The target is the protein with UniProt accession Q9ZU90. Its binding site is a largely hydrophobic helical surface near the N-terminus, together with loops near the C-terminus.

Target sequence: MKTELEEEEEEEWRSVHEVLLIVLPYLHSLFELLSMIRVSRSLRDAIRDETALWTKLVIEPPLSSRLTDDILSEFSSKSAGKLKTLILRQCLMVTNKGLRRVVDANPLITKIIVPGCSGLTPEGIMECVESLSKNNHKLETLHINGVNGFTKQHLSALYTYLSSEGTIDLEVCPKCDEVRMIPSCSRESCNQKQRKCRGCWLCIPRCAECAVCLVGSDTESQEAACGNDDVLCLECWLVLPKCRFCNKPYCTNHSSRRHEIAITDAASRPSFECEACYYRAGTNPYEVDYQI

Starting 100-residue minibinder: TDQERINDYMQEANELQDEGNYELAVLMFFLAILISREHNDKTMVAQIYNRLATLFSQMGNHELAIWWYMFALDVATELGDQETIQDVRDELERIKSQHE

Here is the predicted structure of the unmutated complex.
């Protein structure tokens, strides 16, 4: 005979599990999922038992800096071979061996998105894609920008393994003839012109935030704090937070480089210092006192 | 309305958190996130990230609390929401001073 307390625990457990099933398909990153695992044993065990939820694996900062080949294999094994989408953003410690291991264990993968994974090579990518092409399987999406060394021959071969509507985020730059990412430009004038702005990041100056081209005498560019001569269009510059000392913003992708300014007075506004000003401020201690 | 649903989930989550029912509180916060993302309400998303951070701090998981605060700070910074930025920085300073 059940007690009233046992009935309440059973209802609470079922309620938690029912809500979890609603939430899990909408989690965007592994970090969110792993955070929920740390709440309780009950939640951890429920998540661990739901292998169908692991058809998509997304690893991005902050976890991407800790991801080794072995850790990647551990997380991918939770899909039980049913992984369809693999997204690794800036996973610098992942090698060709680690990627191949995941691909070999998951023959249903249709999307490989690995931007900024500089530990991968064109040859490693080719081997993974060739392995997936067995049994008439066609890859739908391959995003590999940040992997150095792709040639025209690599690109041509990769397209033989994709579906007819499959995409690769690299192409031959019409300006330098190298295999590069060529950003799209949303400017209306560029859509109707002879593609004057069609070219890679090295050939066409572009806003580091929105990628619109900055060519022509009428196009103003604004300096970013990001370094490497990165520039911004005026629209993006106006809305991005600025360094308190030099008034230059980071683009969104480089926002982690901000240095928090110590709050030592009654100043009400939070602010940041860019890396260039941070290291320069070691010789000018009074710049902090401007925070008011 | 969806705004009323977000408010209801946030209220229920806060009550559950006060009762120590962290399992259901986290889930209610994520239900609010789902609706907020559907409407591109990044202000509400940053507020919910802040609430998740306080929840993990109350559980004694300060590492996760700091990471959720940093996510809230990232979204608030993108929006230029200076009030949220300051609130998050105050909480980060409080956590750091308690663990020095």

Binder helix 2 lies along the target from Val16 to Ser40, helices 3 and 4 cover Phe31, Ser35, Val39 and Pro62, and helix 5 reaches the C-terminal loops. All structures and binding effects here are computed rather than measured.

## Variant 1: V26L, L34F, M70R

In the starting design, our first baseline, binder Val26 touches target Val39, Leu34 touches target Tyr26, and Met70 has no lasting partner. Swapped into the baseline, these mutations do not alter predicted binding. Leu26 adds target Met36 and Phe34 adds Val23 and Leu27, but contacts lost elsewhere may offset this. The variant is set aside.

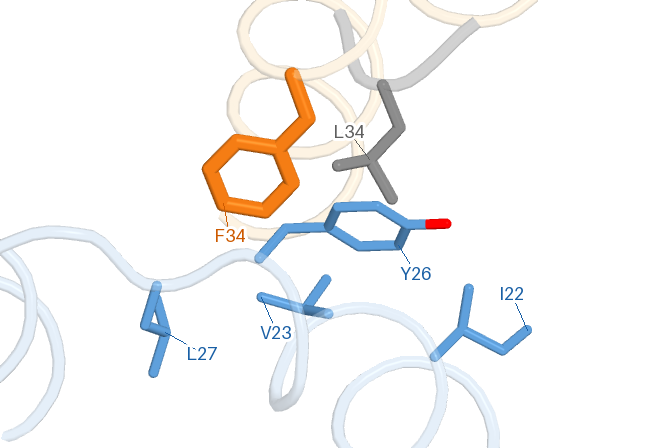
L34F near target Val23, Tyr26 and Leu27, with the old side chain gray, the new one orange and target residues blue. These views use one predicted model apiece and draw its polar contacts as dashes; the text counts only contacts that most of the models share.

## Variant 2: L34F, M70R

Leu34, beside target Tyr26, and the unengaged Met70 change again, this time with Val26 retained. Predicted binding goes up slightly, making this the baseline. Phe34 meets target Tyr26 and Leu27, and Arg70 reaches target Tyr290. An aromatic ring plausibly covers the hydrophobic patch better, though neither mutation is tested alone.

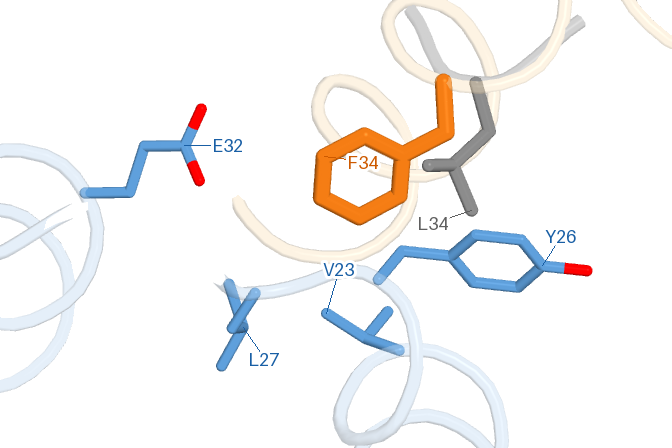
L34F near target Tyr26 and Leu27, with the old binder overlaid on the new pose.

## Variant 3: D74Y

Asp74, on binder helix 4, grazes target Ser256. Following D74Y, modelled binding is unaltered, so the aspartate stays. Tyr74 rests against target Pro61 and Pro62, and the binder shifts position. Rings often pair well with proline, but these contacts bring no evident benefit.

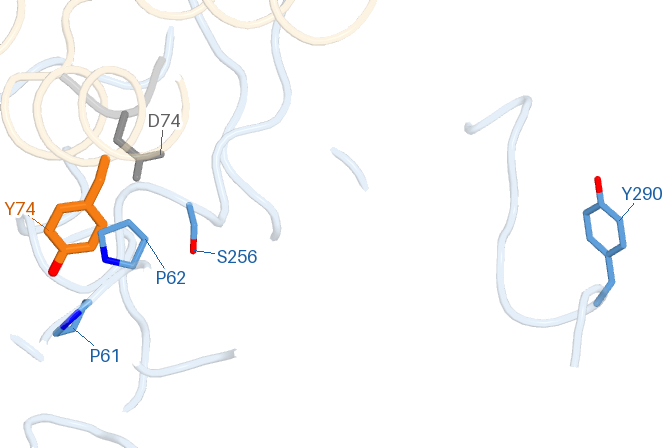
D74Y with target Pro61, Pro62, Ser256 and Tyr290.

## Variant 4: L79Y

Leu79, also on helix 4, only brushes target Pro270. Placed in the baseline, L79Y makes no real difference to predicted binding and is dropped. The tyrosine finds no stable partner, suggesting a peripheral position.

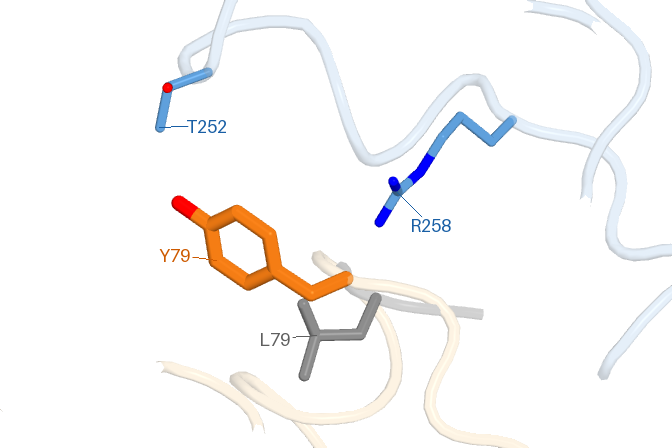
L79Y with target Thr252 and Arg258, the old binder superimposed on the new pose.

## Variant 5: D81N

Asp81 sits in a binder loop without persistent target contact. With D81N, computed binding rises slightly, and Asn81 enters the baseline. The mutation removes a negative charge, but asparagine is equally unengaged, so contacts do not explain the gain.

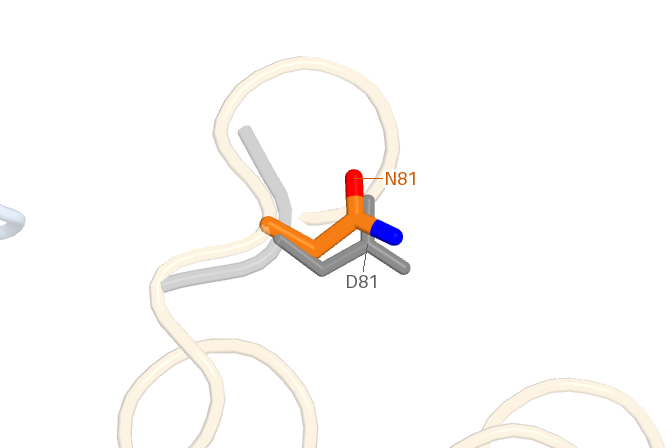
D81N, with the old binder overlaid on the new pose and no target residue near enough to draw.

## Variant 6: E38R, N81D

This variant reverses the charge of Glu38 on helix 2 and restores Asp81; neither position holds the target beforehand. Following both mutations, predicted binding is unchanged, as is the baseline. Neither new residue engages the target, so their charges may be too distant to matter much.

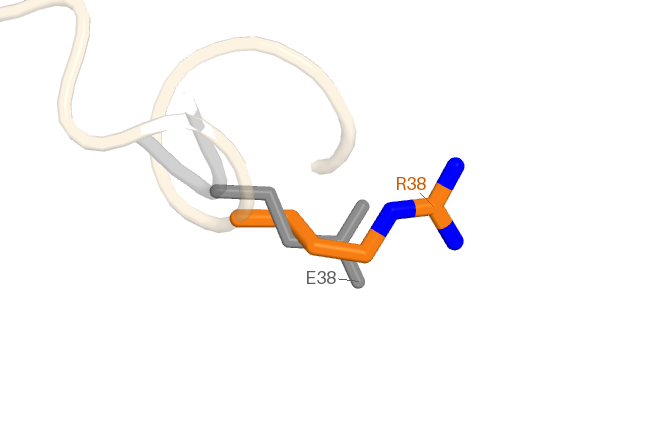
E38R, with no target residue close enough to show.

## Variant 7: F71Y, N81D

Phe71, on helix 4, lies against target Phe31 and Pro62; it gains a hydroxyl while loop residue 81 reverts. Introduced together, the mutations leave expected binding where it was and are not kept. Tyr71 preserves the ring contacts and hydrogen-bonds to the backbone of target Pro61, perhaps only repaying the cost of taking the hydroxyl out of water.

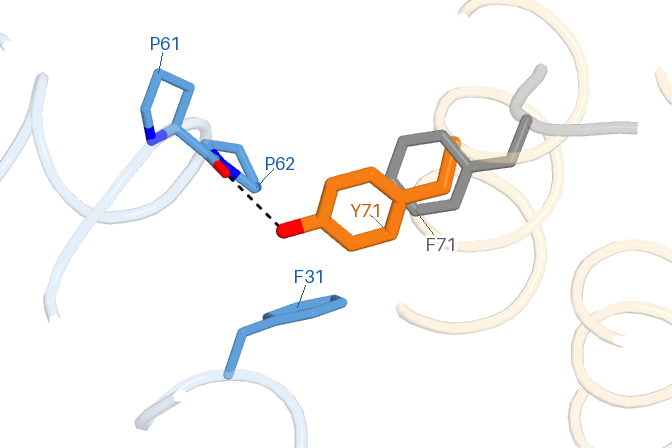
F71Y with target Phe31, Pro61 and Pro62.

## Variant 8: M59Q, N81D

Met59, on helix 3, contacts target Val39. With M59Q and the loop reversion, predicted binding stays put, and the baseline stands. Gln59 hydrogen-bonds to the Val39 backbone, apparently trading nonpolar packing for a polar contact of similar worth.

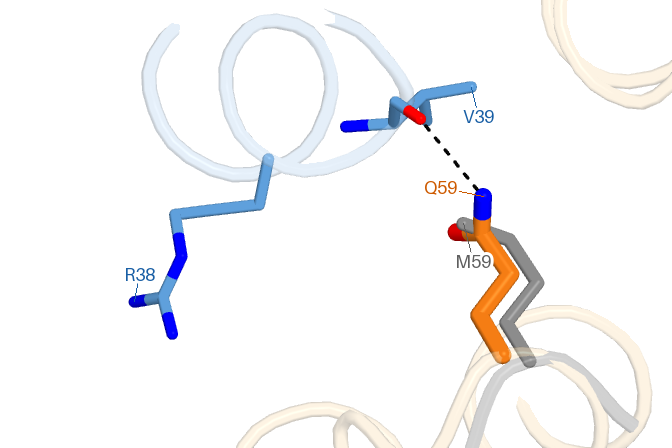
M59Q beside target Arg38 and Val39.

## Variant 9: N81D, Q82I

Gln82, on helix 5, leans on target Pro270. Following Q82I and the neighbouring reversion, modelled binding is about the same, and neither is adopted. Ile82 touches target Arg269 as well as Pro270, so hydrophobicity alone seems to offer little here.

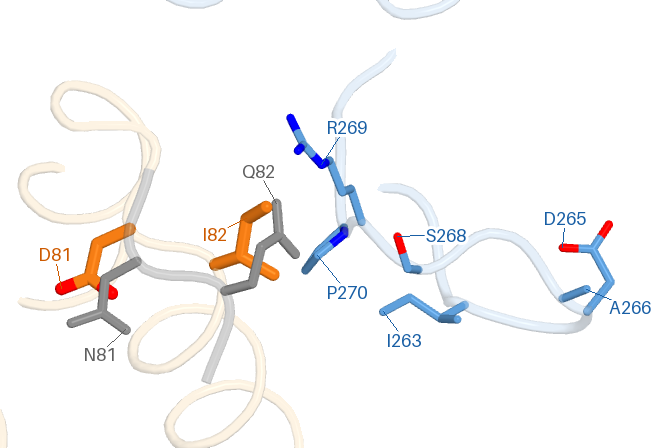
Q82I and N81D near target Ile263, Arg269 and Pro270.

## Variant 10: N81D, Q82F

The same glutamine, against target Pro270, now becomes phenylalanine, again alongside N81D. Swapped into the baseline, the pair boosts predicted binding, and both are carried forward. Phe82 sits on Pro270, while Asp81 remains unengaged. Only residue 82 differs from variant 9, which points to the ring, whose flat face may fit proline better than a branched chain does.

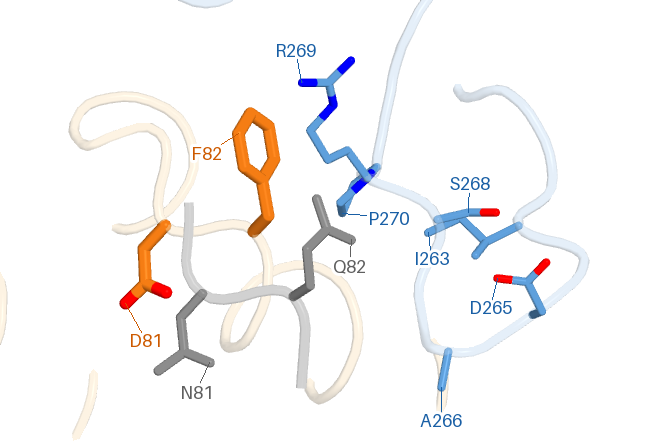
Q82F and N81D near target Ile263, Arg269 and Pro270.

## Variant 11: W67Y, F71L

Trp67 and Phe71, on helix 4, both cover target Phe31 and Pro62. With these smaller replacements, computed binding holds level, and the baseline is retained. Tyr67 keeps both partners and hydrogen-bonds to target Arg66, whereas Leu71 loses Pro62. Gain and loss may cancel.

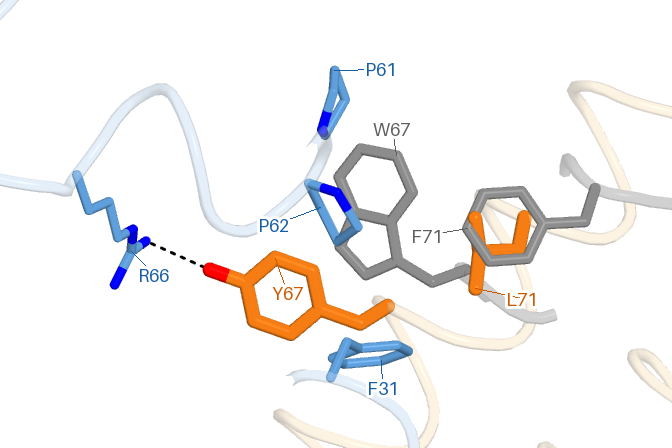
W67Y and F71L with target Phe31, Pro62 and Arg66.

## Variant 12: I33L

Ile33, on helix 2, makes no consistent target contact. Following I33L, predicted binding is unaltered, and isoleucine stays. Leu33 merely skims target Glu32, probably too lightly to matter.

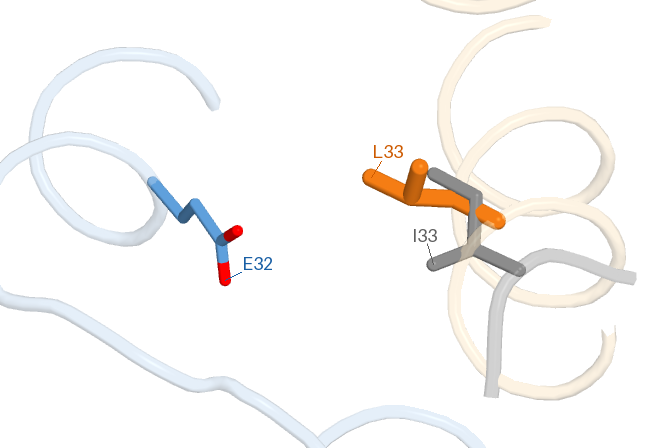
I33L beside target Glu32.

## Variant 13: F30M, F82Q

Phe30, on helix 2, nestles among target Leu27, Glu32 and Met36, while Phe82 covers target Pro270. Replacing both rings impairs predicted binding, so the variant is discarded. Met30 loses Leu27, Gln82 hardly reaches Arg269 and Pro270, and the binder moves. Poorer packing at either position could be responsible.

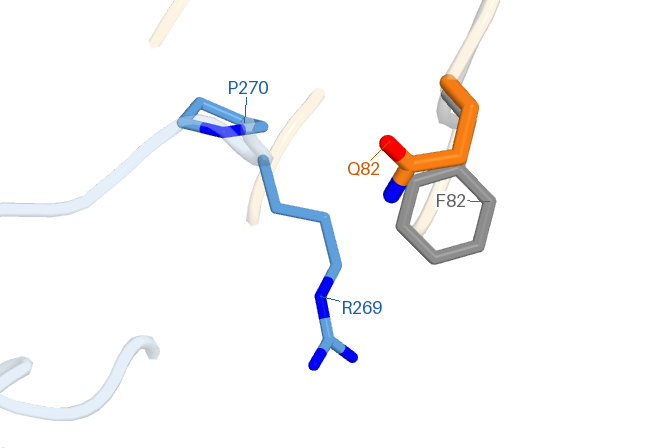
F82Q near target Arg269 and Pro270, with the old binder overlaid on the new pose.

## Variant 14: R70K, F82Q

In the current baseline, Arg70 has no steady partner and Phe82 contacts target Pro270. With R70K and F82Q, predicted binding stays about level, and the baseline remains. Lys70 is unengaged, and Gln82 maintains the Pro270 contact. This tempers the case for Phe82 and hints that losing Phe30 mattered in variant 13.

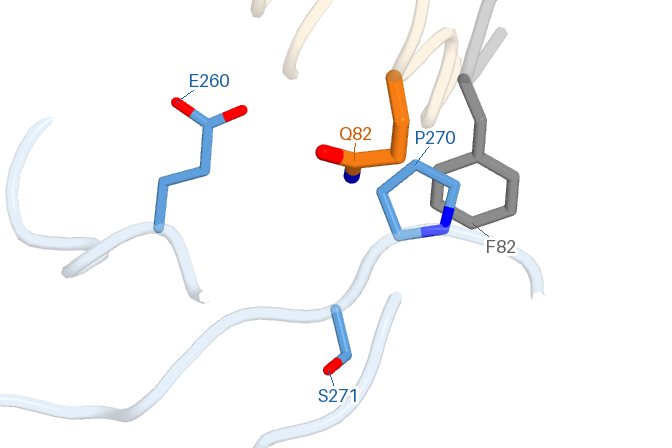
F82Q with target Glu260, Pro270 and Ser271.

## What the predictions favor

The best design is variant 10, carrying L34F, M70R and Q82F. Its predicted binding is far better than that of the start, although confidence in the modelled interface is only moderate.

Final sequence: TDQERINDYMQEANELQDEGNYELAVLMFFLAIFISREHNDKTMVAQIYNRLATLFSQMGNHELAIWWYRFALDVATELGDFETIQDVRDELERIKSQHE

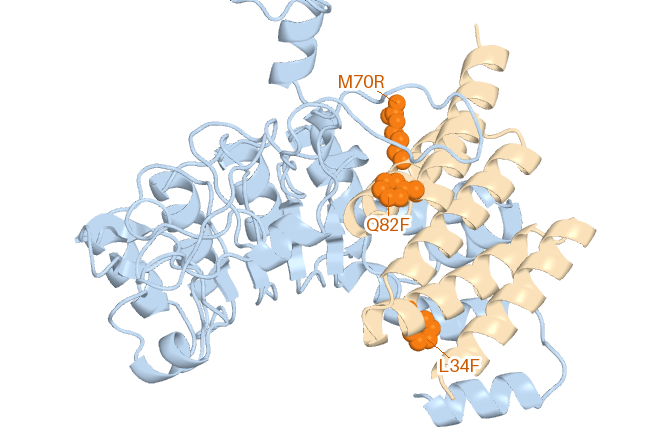
The final complex, with the target pale blue, the binder pale orange and side chains that differ from the start as orange spheres.

The predictions favor a hydrophobic face on binder helix 2: aliphatic residues at 24, 26, 27 and 31 against the target's valines, with rings at 30 and 34 against target Met36 and Tyr26, respectively. Binder Phe56 and Met59 cover target Val39, while Leu64, Trp67, Trp68 and Phe71 surround target Phe31, with some latitude at 59, 67 and 71. Binder Arg37, Glu63 and Arg89 form salt bridges with target Glu32, Arg66 and Glu260, though no variant tests them.

A ring at binder position 82 appears helpful against target Pro270, depending on context. The change to avoid is removing the rings at 30 and 82 together. Extra hydrogen bonds and peripheral tyrosines bring no clear predicted gain in these variants, so a new contact alone is weak evidence of a better design.